Mutations in a minibinder directed at a lumpfish pyrin domain-containing protein

The starting design was a 69-residue minibinder with three helices, the first of which lay along its target, a pyrin domain-containing protein from Cyclopterus lumpus. Complexes of target and binder were modeled, and all binding outcomes were predicted from those models, not measured.

Target sequence (possibly one domain of the protein): MLVPQLLLETLEDLGDADFTKFKFYLGVKIFADRVPIAKSRLESAHRHDAVSEMMAVHGADGAVAVTVAVLKMMKINSVAEELEKTYTGASYTCNLCCEHCFAEERILIG

Starting binder sequence: SSDDSKRRFLLILAAFVIAFKRAENAGGGDDDDDMSDEEIKDYAQALLEKYASRDMARRIVRQADRYLS

A model of the two together, with the target as the first chain:
């Protein structure tokens, strides 16, 4: 399943009021060195428009991460957890990762 | 590897969660939802511990916090 399709299906599970709140969070400036998705682009955005904007601004990994984070901010934890599991491979528990994997030096927020 | 991709995702996720919680505190007109900075980082660590060891989650949260500073 492609990432844009996964995100669209996730946002389609939201009622209209929840989707409006989701869009509010997408417009919040949260990184000093990053511009948030413009509120003018979000005002009349449908769910597919919001997915396209998240993909354009944050890339595939960032779009999934921001969606999960916003859903958790909204306390819609079951949807957020389902998205996390689908994206990272579902039944995956913390495996025995080597310690050098802790040394990821760069955050790709695109 | 898929492990590297998962770690990158968890780092980005931690950064967003911490950043949104901090922005909510700073921009809010309502103080009864405020979390301390330590509570925010503990929350993010707990989320990551579902998918990573305690040591890994702690390091990712510290890395995310450093990036956001």
């Amino acid at each position: 399943m492609l990432v844009p399709q996964l995100l669209l299906e996730t946002l389609e599970d939201l009622g209209d009021a929840d989707f409006t709140k989701f869009k509010f969070y997408l417009g919040v400036k949260i990184f000093a060195d990053r511009v948030p998705i413009a509120k003018s682009r979000l005002e009349s955005a449908h769910r597919h428009d919001a997915v396209s904007e998240m993909m354009a601004v944050h890339g595939a990994d960032g779009a999934v991460a921001v969606t999960v984070a916003v859903l958790k901010m909204m306390k819609i934890n079951s949807v957020a957890e389902e998205l996390e599991k689908t994206y990272t491979g579902a039944s995956y528990t913390c495996n025995l990762c080597c310690e050098h994997c802790f040394a990821e030096e760069r955050i790709l927020i695109g | 590897s898929s492990d590297d991709s998962k770690r990158r995702f968890l780092l980005i996720l931690a950064a967003f969660v911490i950043a949104f919680k901090r922005a909510e505190n700073a921009g809010g007109g309502d103080d009864d939802d405020d979390m301390s900075d330590e509570e925010i980082k503990d929350y993010a660590q707990a989320l990551l511990e579902k998918y990573a060891s305690r040591d890994m989650a702690r390091r990712i949260v510290r890395q995310a916090d450093r990036y956001l500073s």

On binder helix 1, F9 rested against target V64, A65, Y87 and T88, with I12, L13 and V17 following the same largely nonpolar surface. Binder F16 and F20 lay between the target's I30 loop and its helical stretch from G62 to M73. Helix 2 brought binder L47, K50 and Y51 up to target K72, E81 and E84, while helix 3 touched target F31 and I109. A script chose the mutations, all in the binder, and each design was compared with the parent sequence, the best one up to that point.

Design 1 carried L11S in helix 1 and was predicted to strengthen binding. Neither leucine nor serine touched the target consistently, so the contacts did not explain the gain. A small polar residue may simply have suited a position outside the binding face. L11S entered the parent sequence.

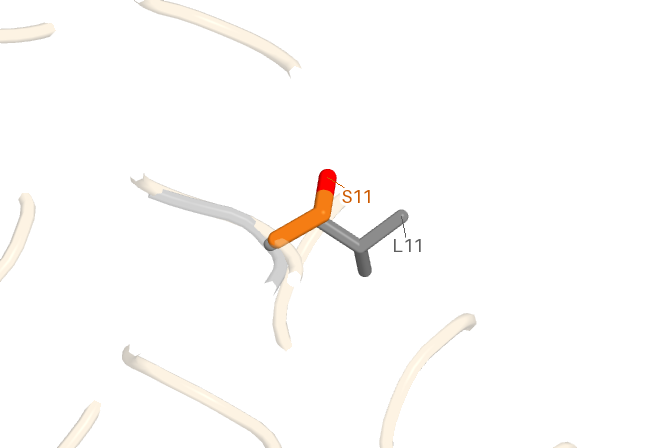
L11S, with the old binder laid onto the new pose, the old side chain gray and the new one orange; target residues, blue in close-ups, are too distant to be drawn. Dashes in these pictures mark polar contacts in a single prediction; the text counts only contacts that most of the models share.

Design 2 combined F20L in helix 1 with the loop mutation D32E, and predicted binding was weaker. The phenylalanine had reached target Y25, I30, V66, A69, V70 and M73, whereas leucine fell short of Y25 and V66. The pose shifted, and binder L13 and F16 lost target A65. Position 32 made no steady contact with either side chain. Both mutations were dropped.

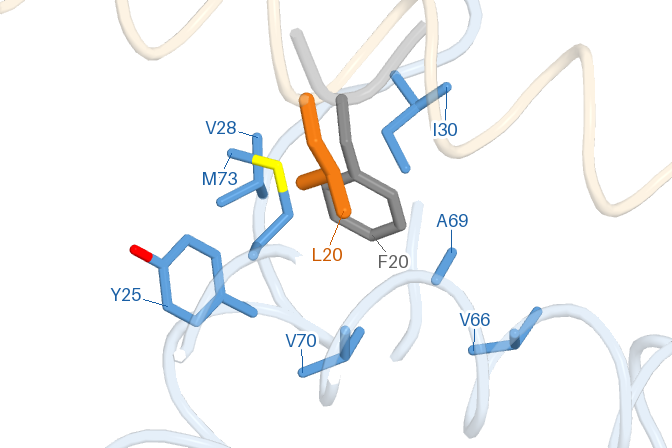
F20L among target Y25, I30, V66, A69, V70 and M73.

F20L alone, in design 3, was also predicted to weaken binding. This time leucine kept target Y25 and reached V28 but missed V66 and A69. As the pose moved, binder L13 left target A65 and binder Y67 lost its hydrogen bond to target R34. With these neighbors, the smaller side chain apparently could not fill the patch without disturbing other contacts. Phenylalanine was retained.

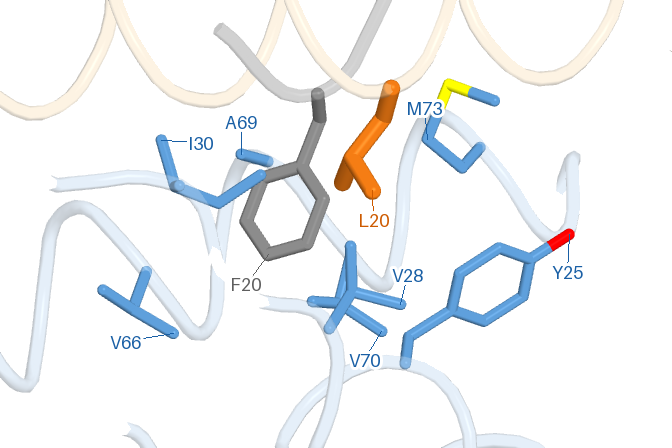
F20L with target Y25, V28, I30, V66, A69, V70 and M73.

Design 4 introduced F16V, A19Y and F20I in helix 1 and K50N in helix 2. It was expected to be a much weaker binder and was discarded. No reliable pose emerged. Both aromatic rings had given way to branched side chains less favorable to a helix, a bulky tyrosine had replaced the alanine facing target I30 and F31, and the salt bridge to target E81 was no longer possible. These effects could not be separated.

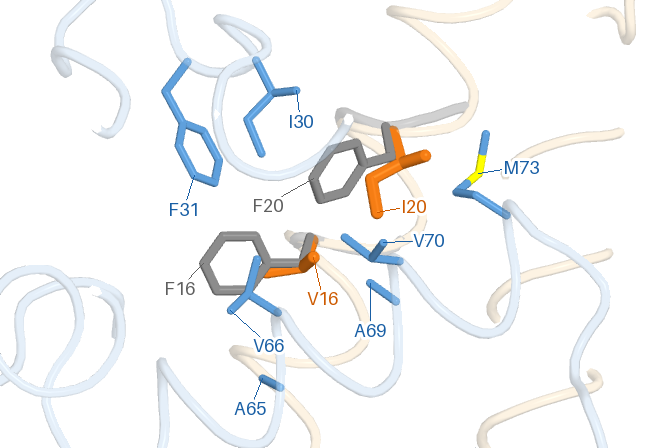
F16V and F20I laid onto the earlier pose, near target I30, F31, A65, V66, A69, V70 and M73.

In design 5, the single helix 2 mutation L47K was predicted to be very harmful. Leucine had rested against target K72, whose long hydrocarbon stem can accommodate a nonpolar partner. Lysine would put a like charge there, close to binder K50 as well. Repulsion was a plausible cause, although the variant could not be placed with confidence. L47 stayed.

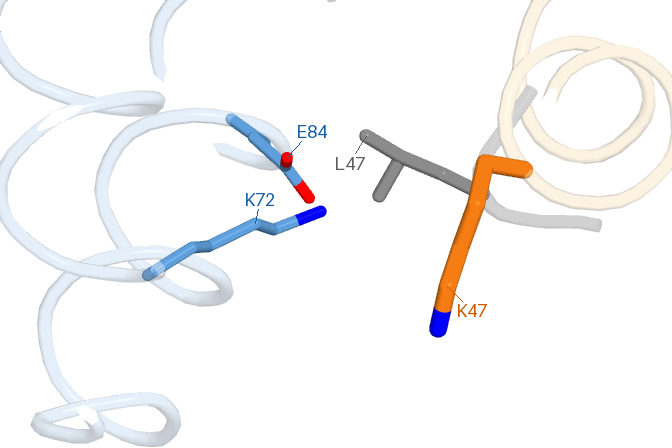
L47K beside target K72 and E84.

S1Y at the binder's N terminus and K6E in helix 1 made up design 6, for which predicted binding was far weaker. The complex had no dependable pose. In the parent sequence, S1 had no steady contact and K6 only grazed target T88, which did little to explain so large a loss. The charge reversal may have been unfavorable, but it was not tested alone. Neither mutation was kept.

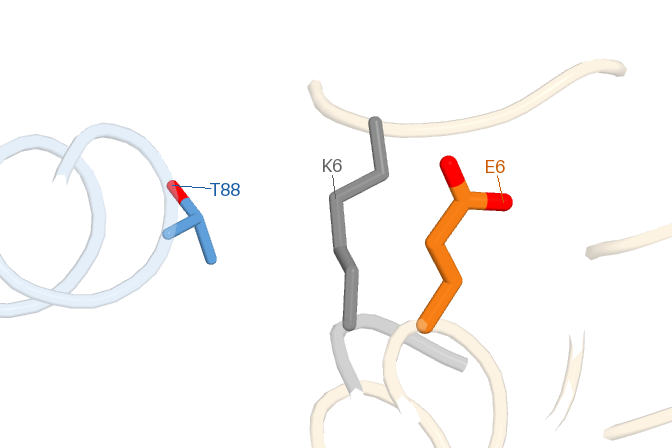
K6E laid onto the earlier pose, next to target T88.

Design 7 changed helix 1 with I12L, A19Q, F20L and A23L, and was expected to be a stronger binder. Glutamine 19 gave up target F31 but stayed against I30 and hydrogen-bonded to its backbone, as an amide can where a loop leaves backbone groups exposed. Binder L12 kept target D61, G62 and I109 while losing A65, and L23, like the alanine before it, only brushed the target loop. Binder L20 covered target I30, A69, V70 and M73, and binder K6 gained target Y92. The losses at binder L13 and Y67 seen in design 3 recurred, so the accompanying mutations probably offset the cost of F20L. All four passed into the parent sequence.

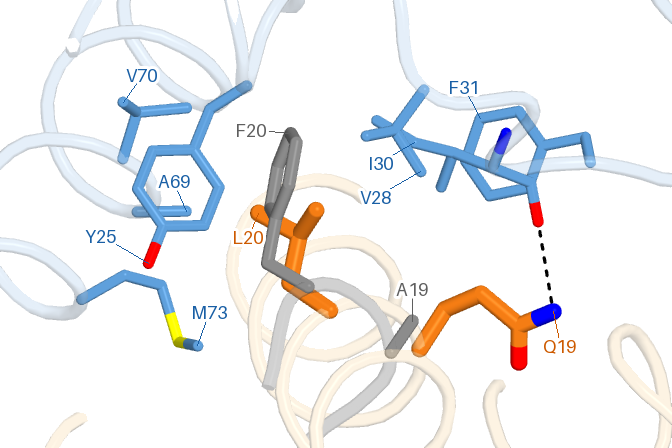
F20L and A19Q with target Y25, V28, I30, F31, A69, V70 and M73.

Design 8 paired Q19I with S53E, in the loop after helix 2, and was predicted to weaken binding. Isoleucine still touched target I30 but could not hydrogen-bond to its backbone. Glutamate 53 lost the serine's contact with target C97, and binder K6 left target Y92. The result was consistent with a benefit from a polar group at position 19, without isolating one. The parent sequence stood.

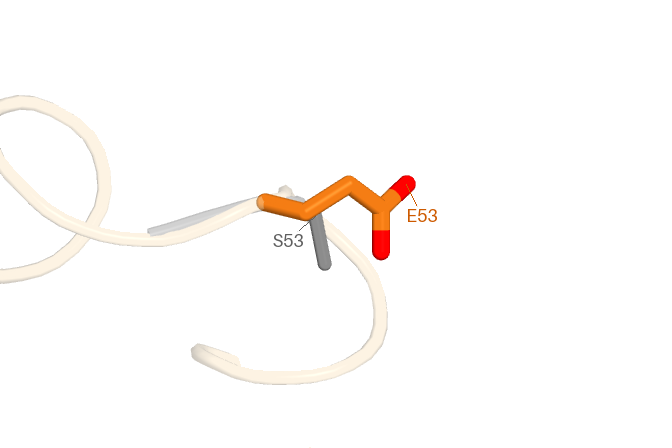
S53E, with the old binder laid onto the new pose and no target residue close enough to draw.

The helix 3 mutations D55W and M56V in design 9 were predicted to be harmless but no improvement, and were not adopted. Binder D55 had touched target F102, and binder M56 both C101 and F102. Tryptophan found no steady partner, and valine only skimmed target L96 and C98. These contacts near the target's C terminus therefore seemed to contribute little.

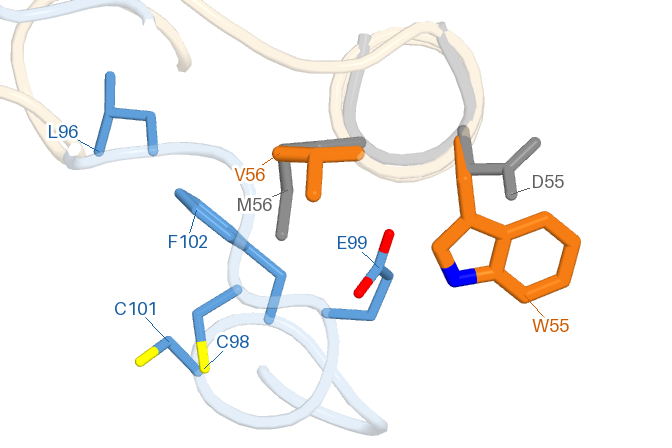
M56V and D55W near target L96, C98, E99, C101 and F102.

Design 10 reversed two earlier mutations with S11L and L12I and added Q19R and K50R. Predicted binding was weaker. Binder S11, which by then touched target I109, became a leucine with no steady contact, and I12 traded target D61 and I109 for A65. Binder R19 hydrogen-bonded to the backbone of target K29 instead of I30, while R50 formed a salt bridge with target E84. In the shifted pose, binder L20 and L23 gained contacts around target V28, but binder F16 lost target F31, G62 and A65. The losses along the middle of helix 1 may have outweighed the gains, and the design was set aside.

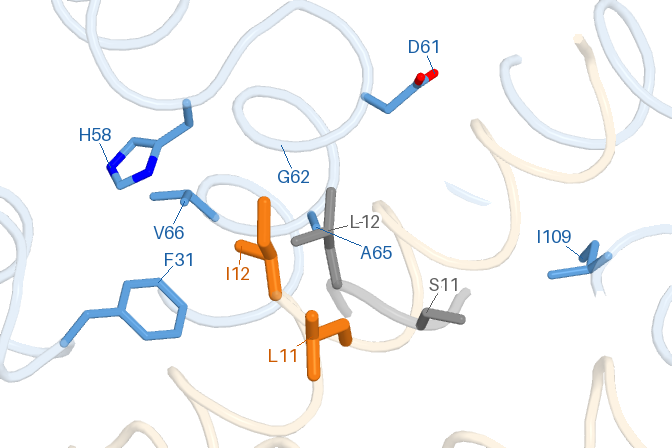
L12I and S11L with target F31, H58, D61, G62, A65, V66 and I109.

Design 11, with K6R, F16E and E24R in helix 1 and Q63G in helix 3, was predicted to weaken binding sharply and was rejected. Its placement on the target was uncertain. Glutamate 16 would bury a charge among target I30, F31, A65 and V66, a likely penalty. However, glycine 63 also removed a hydrogen bond to the backbone of target E105 and could loosen its helix, and the arginines replaced residues touching target Y92 and M73.

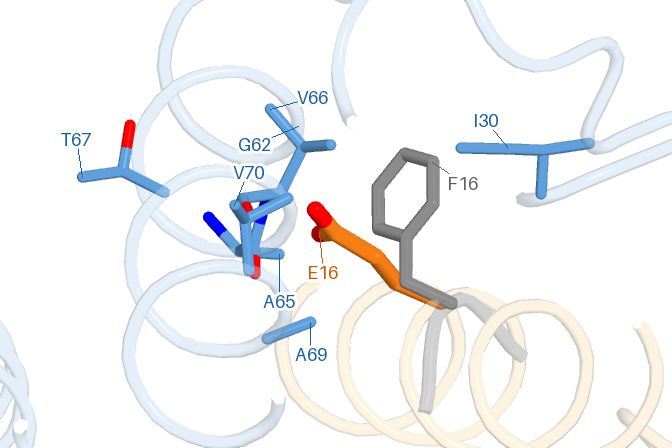
F16E laid onto the earlier pose, among target I30, G62, A65, V66 and A69.

D31G, in the loop after helix 1, left predicted binding essentially unchanged in design 12. Neither side of the substitution engaged the target. The pose shifted, separating binder K6 from target Y92 and binder M56 and R59 from target F102, which suggested that these peripheral contacts were dispensable. The mutation was not carried forward.

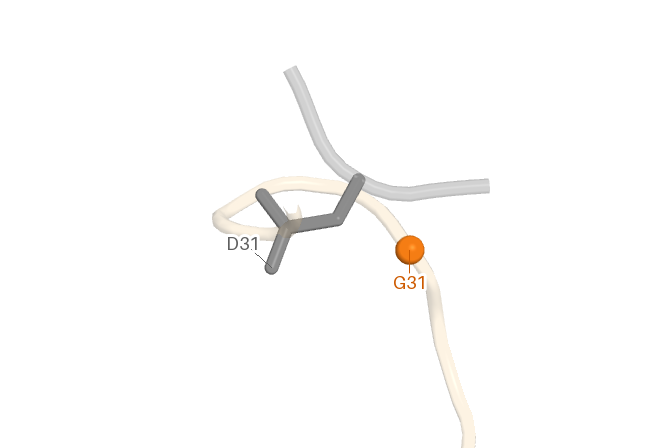
D31G, with no target residue near enough to be drawn.

Design 13 brought A15I and F16A into helix 1, and the pair was predicted to be helpful. Alanine 16 kept only faint contact with the surface the phenylalanine had covered, while isoleucine 15 held target F31 and gave up I109. The helix settled differently: binder F9 gained target D61, L12 gained F31 in place of I109, and L13 moved from A69 to A65. Binder Q19 lost its hydrogen bond to target I30. Removing the ring may have let the neighboring side chains seat better, though neither mutation was tested alone. Both joined the parent sequence.

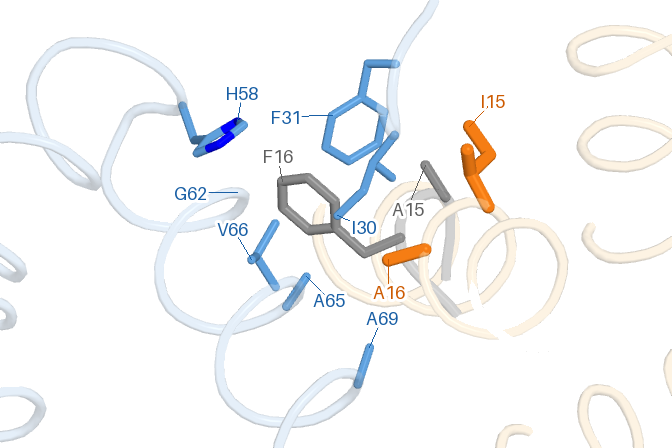
F16A and A15I with target I30, F31, H58, G62, A65, V66 and A69.

For design 14, the loop mutation G28A was predicted to be neutral. Position 28 had no steady target contact before or after. Binder R8 was no longer close to the like-charged target R34, but this brought no evident advantage, and glycine remained.

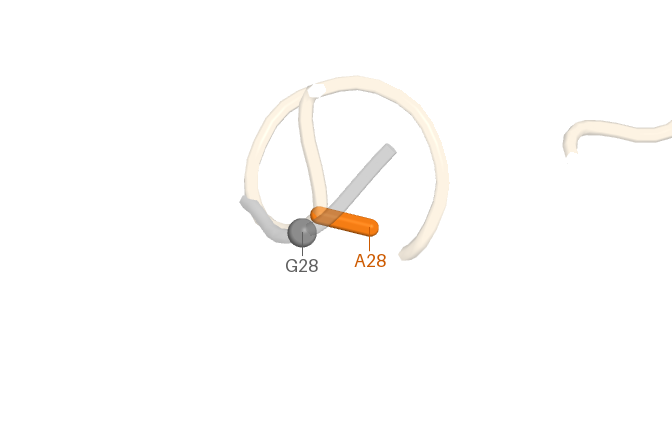
G28A, with no target residue within drawing distance.

Design 15 exchanged basic residues through R8K in helix 1 and K50R in helix 2, with little effect on predicted binding. Lysine 8 still touched target D61 but lost both the salt bridge to it and the unfavorable proximity to target R34, changes that may have canceled. Arginine 50 reproduced the lysine's salt bridges to target E81 and E84 and remained near K72. The parent sequence was unchanged.

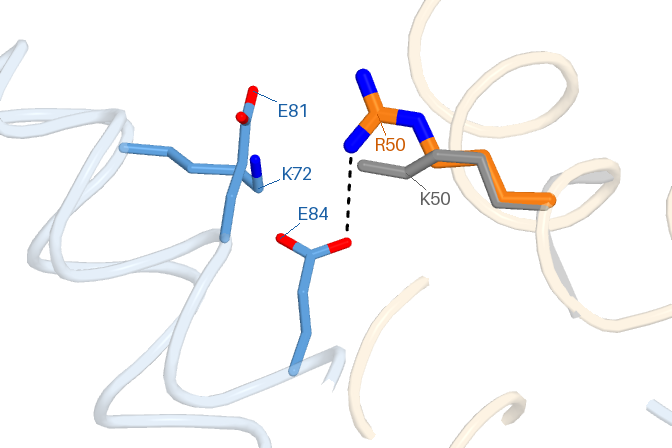
K50R, with the old binder laid onto the new pose, beside target K72, E81 and E84.

Design 16 contained L12D, I15A, L20E and K50R, and its predicted binding was much weaker. No convincing pose was obtained. Aspartate 12 would face target F31 and the like-charged D61, alanine 15 would offer F31 less surface, and glutamate 20 would enter the nonpolar patch around target V70 and M73. Since K50R had been tolerated in design 15, the helix 1 mutations were the likelier cause. None was retained.

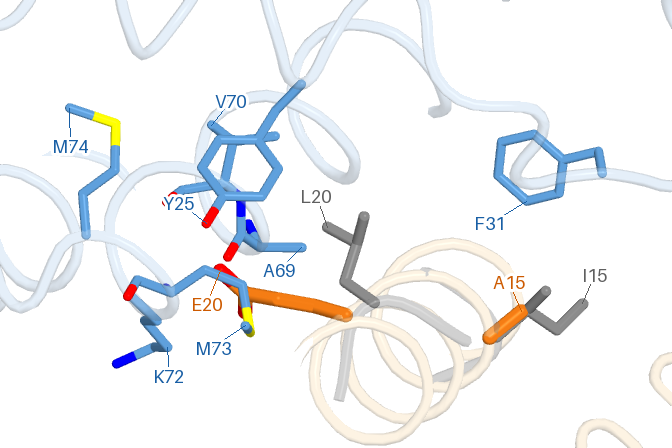
L20E and I15A laid onto the earlier pose, near target Y25, F31, A69, V70 and M73.

S5T, F9K, L20P and K50F, combined in design 17, were predicted to be severely harmful and were discarded. The pose was again unresolved. Binder S5 had hydrogen-bonded to target D61, and F9 had covered target V64, A65, Y87 and T88, a poor setting for a charged lysine. Proline 20 could break helix 1, and phenylalanine 50 could not pair with target E81 or E84. Several of these changes may have contributed.

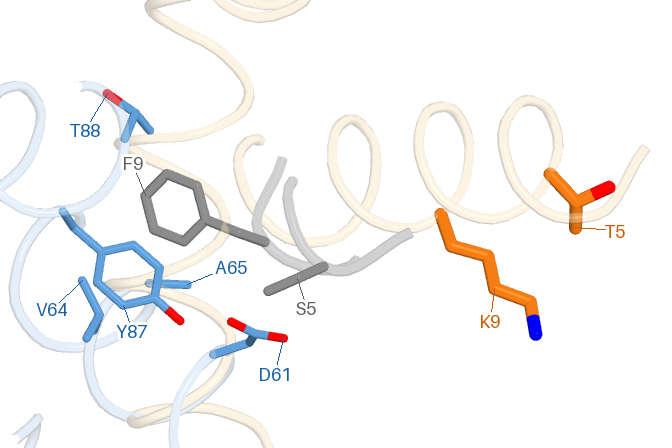
F9K and S5T laid onto the earlier pose, with target D61, V64, A65, Y87 and T88.

Design 18 carried only L20W and was expected to be a far weaker binder. Tryptophan nevertheless kept the leucine's partners and added target Y25 and V66. The pose shifted, with binder L13 gaining target A69, binder M56 and R59 gaining target F102, and binder Y67 losing a hydrogen bond to the backbone of target D33. The contacts did not account for the size of the loss; the large indole may have pushed the helix from its preferred position. Leucine was kept.

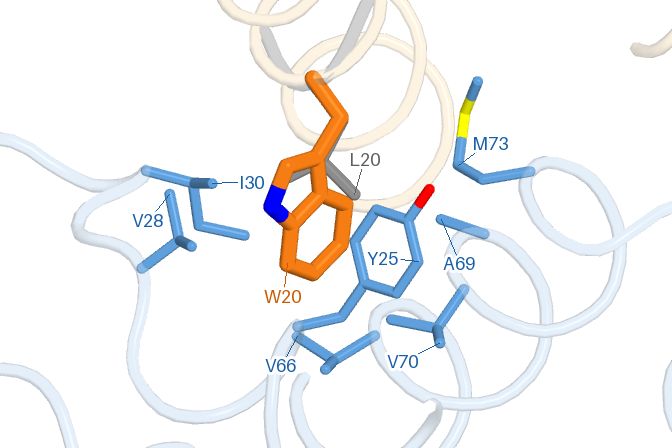
L20W, with the old binder laid onto the new pose, among target Y25, I30, V66, A69, V70 and M73.

In design 19, the N-terminal mutations S1H and S2R were predicted to weaken binding. The serines had only lightly touched target E99 and N95, and their replacements made no steady contact. Such faint contacts offered little explanation, although serine suits the start of a helix better than a positive charge does. The mutations were not adopted.

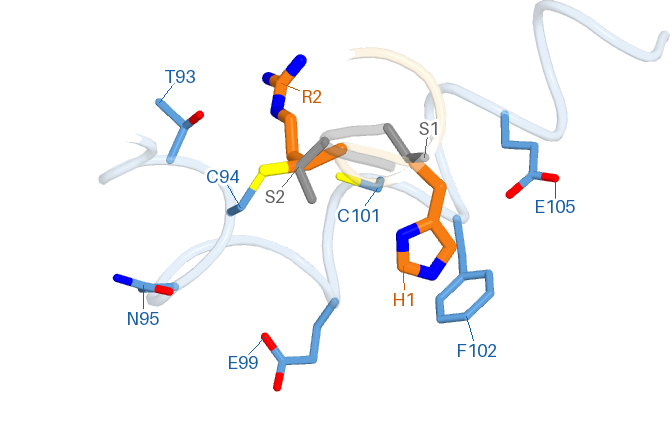
S2R and S1H near target T93, C94, N95, E99 and F102.

The best sequence overall was design 13, which carried L11S, I12L, A15I, F16A, A19Q, F20L and A23L, all in helix 1. Its predicted binding was far stronger than that of the starting design, and its interface was modeled with confidence.

Final binder sequence: SSDDSKRRFLSLLAIAVIQLKRLENAGGGDDDDDMSDEEIKDYAQALLEKYASRDMARRIVRQADRYLS

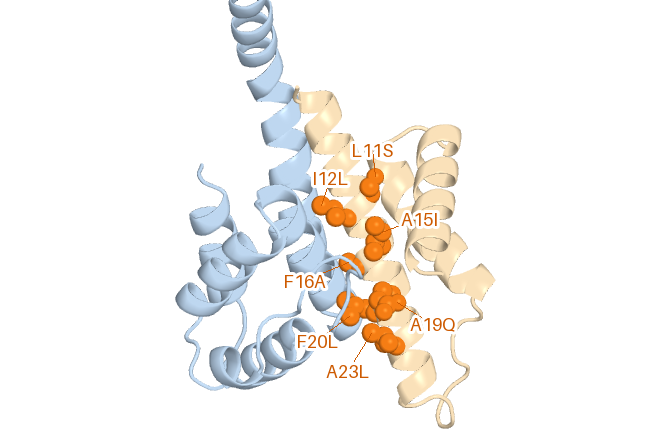
The final complex, with the target pale blue, the binder pale orange and the side chains that differ from the start as orange spheres.

For this target, the predictions favored a helix with a well-fitted nonpolar face. Binder F9 covered target V64, A65, Y87 and T88, L12 and I15 met target F31, L13 and V17 lay over target A65, V68 and A69, and L20 occupied the patch of target I30, A69, V70 and M73. Fit appeared to matter more than bulk. Alanine at 16 was favored together with isoleucine at 15, and leucine at 20 was favored only in combination with other helix 1 mutations.

Around that face, the favored design placed polar partners. Binder S5 and R8 engaged target D61, Q19 reached the target loop backbone at K29, and Y67 touched target F31 while hydrogen-bonding to A32 and D33. On helix 2, a nonpolar L47 suited target K72, either lysine or arginine at 50 paired with target E81 and E84, and Y51 hydrogen-bonded to E84. Serine was preferred at position 11, whereas the tested changes at 28, 31, 55 and 56 made little difference. The predictions argued most directly against lysine at 47 and tryptophan at 20. On the less certain evidence of combined mutations, they also disfavored charges at 9, 12, 16 or 20, proline within helix 1, glutamate at 6 and larger residues at the N terminus.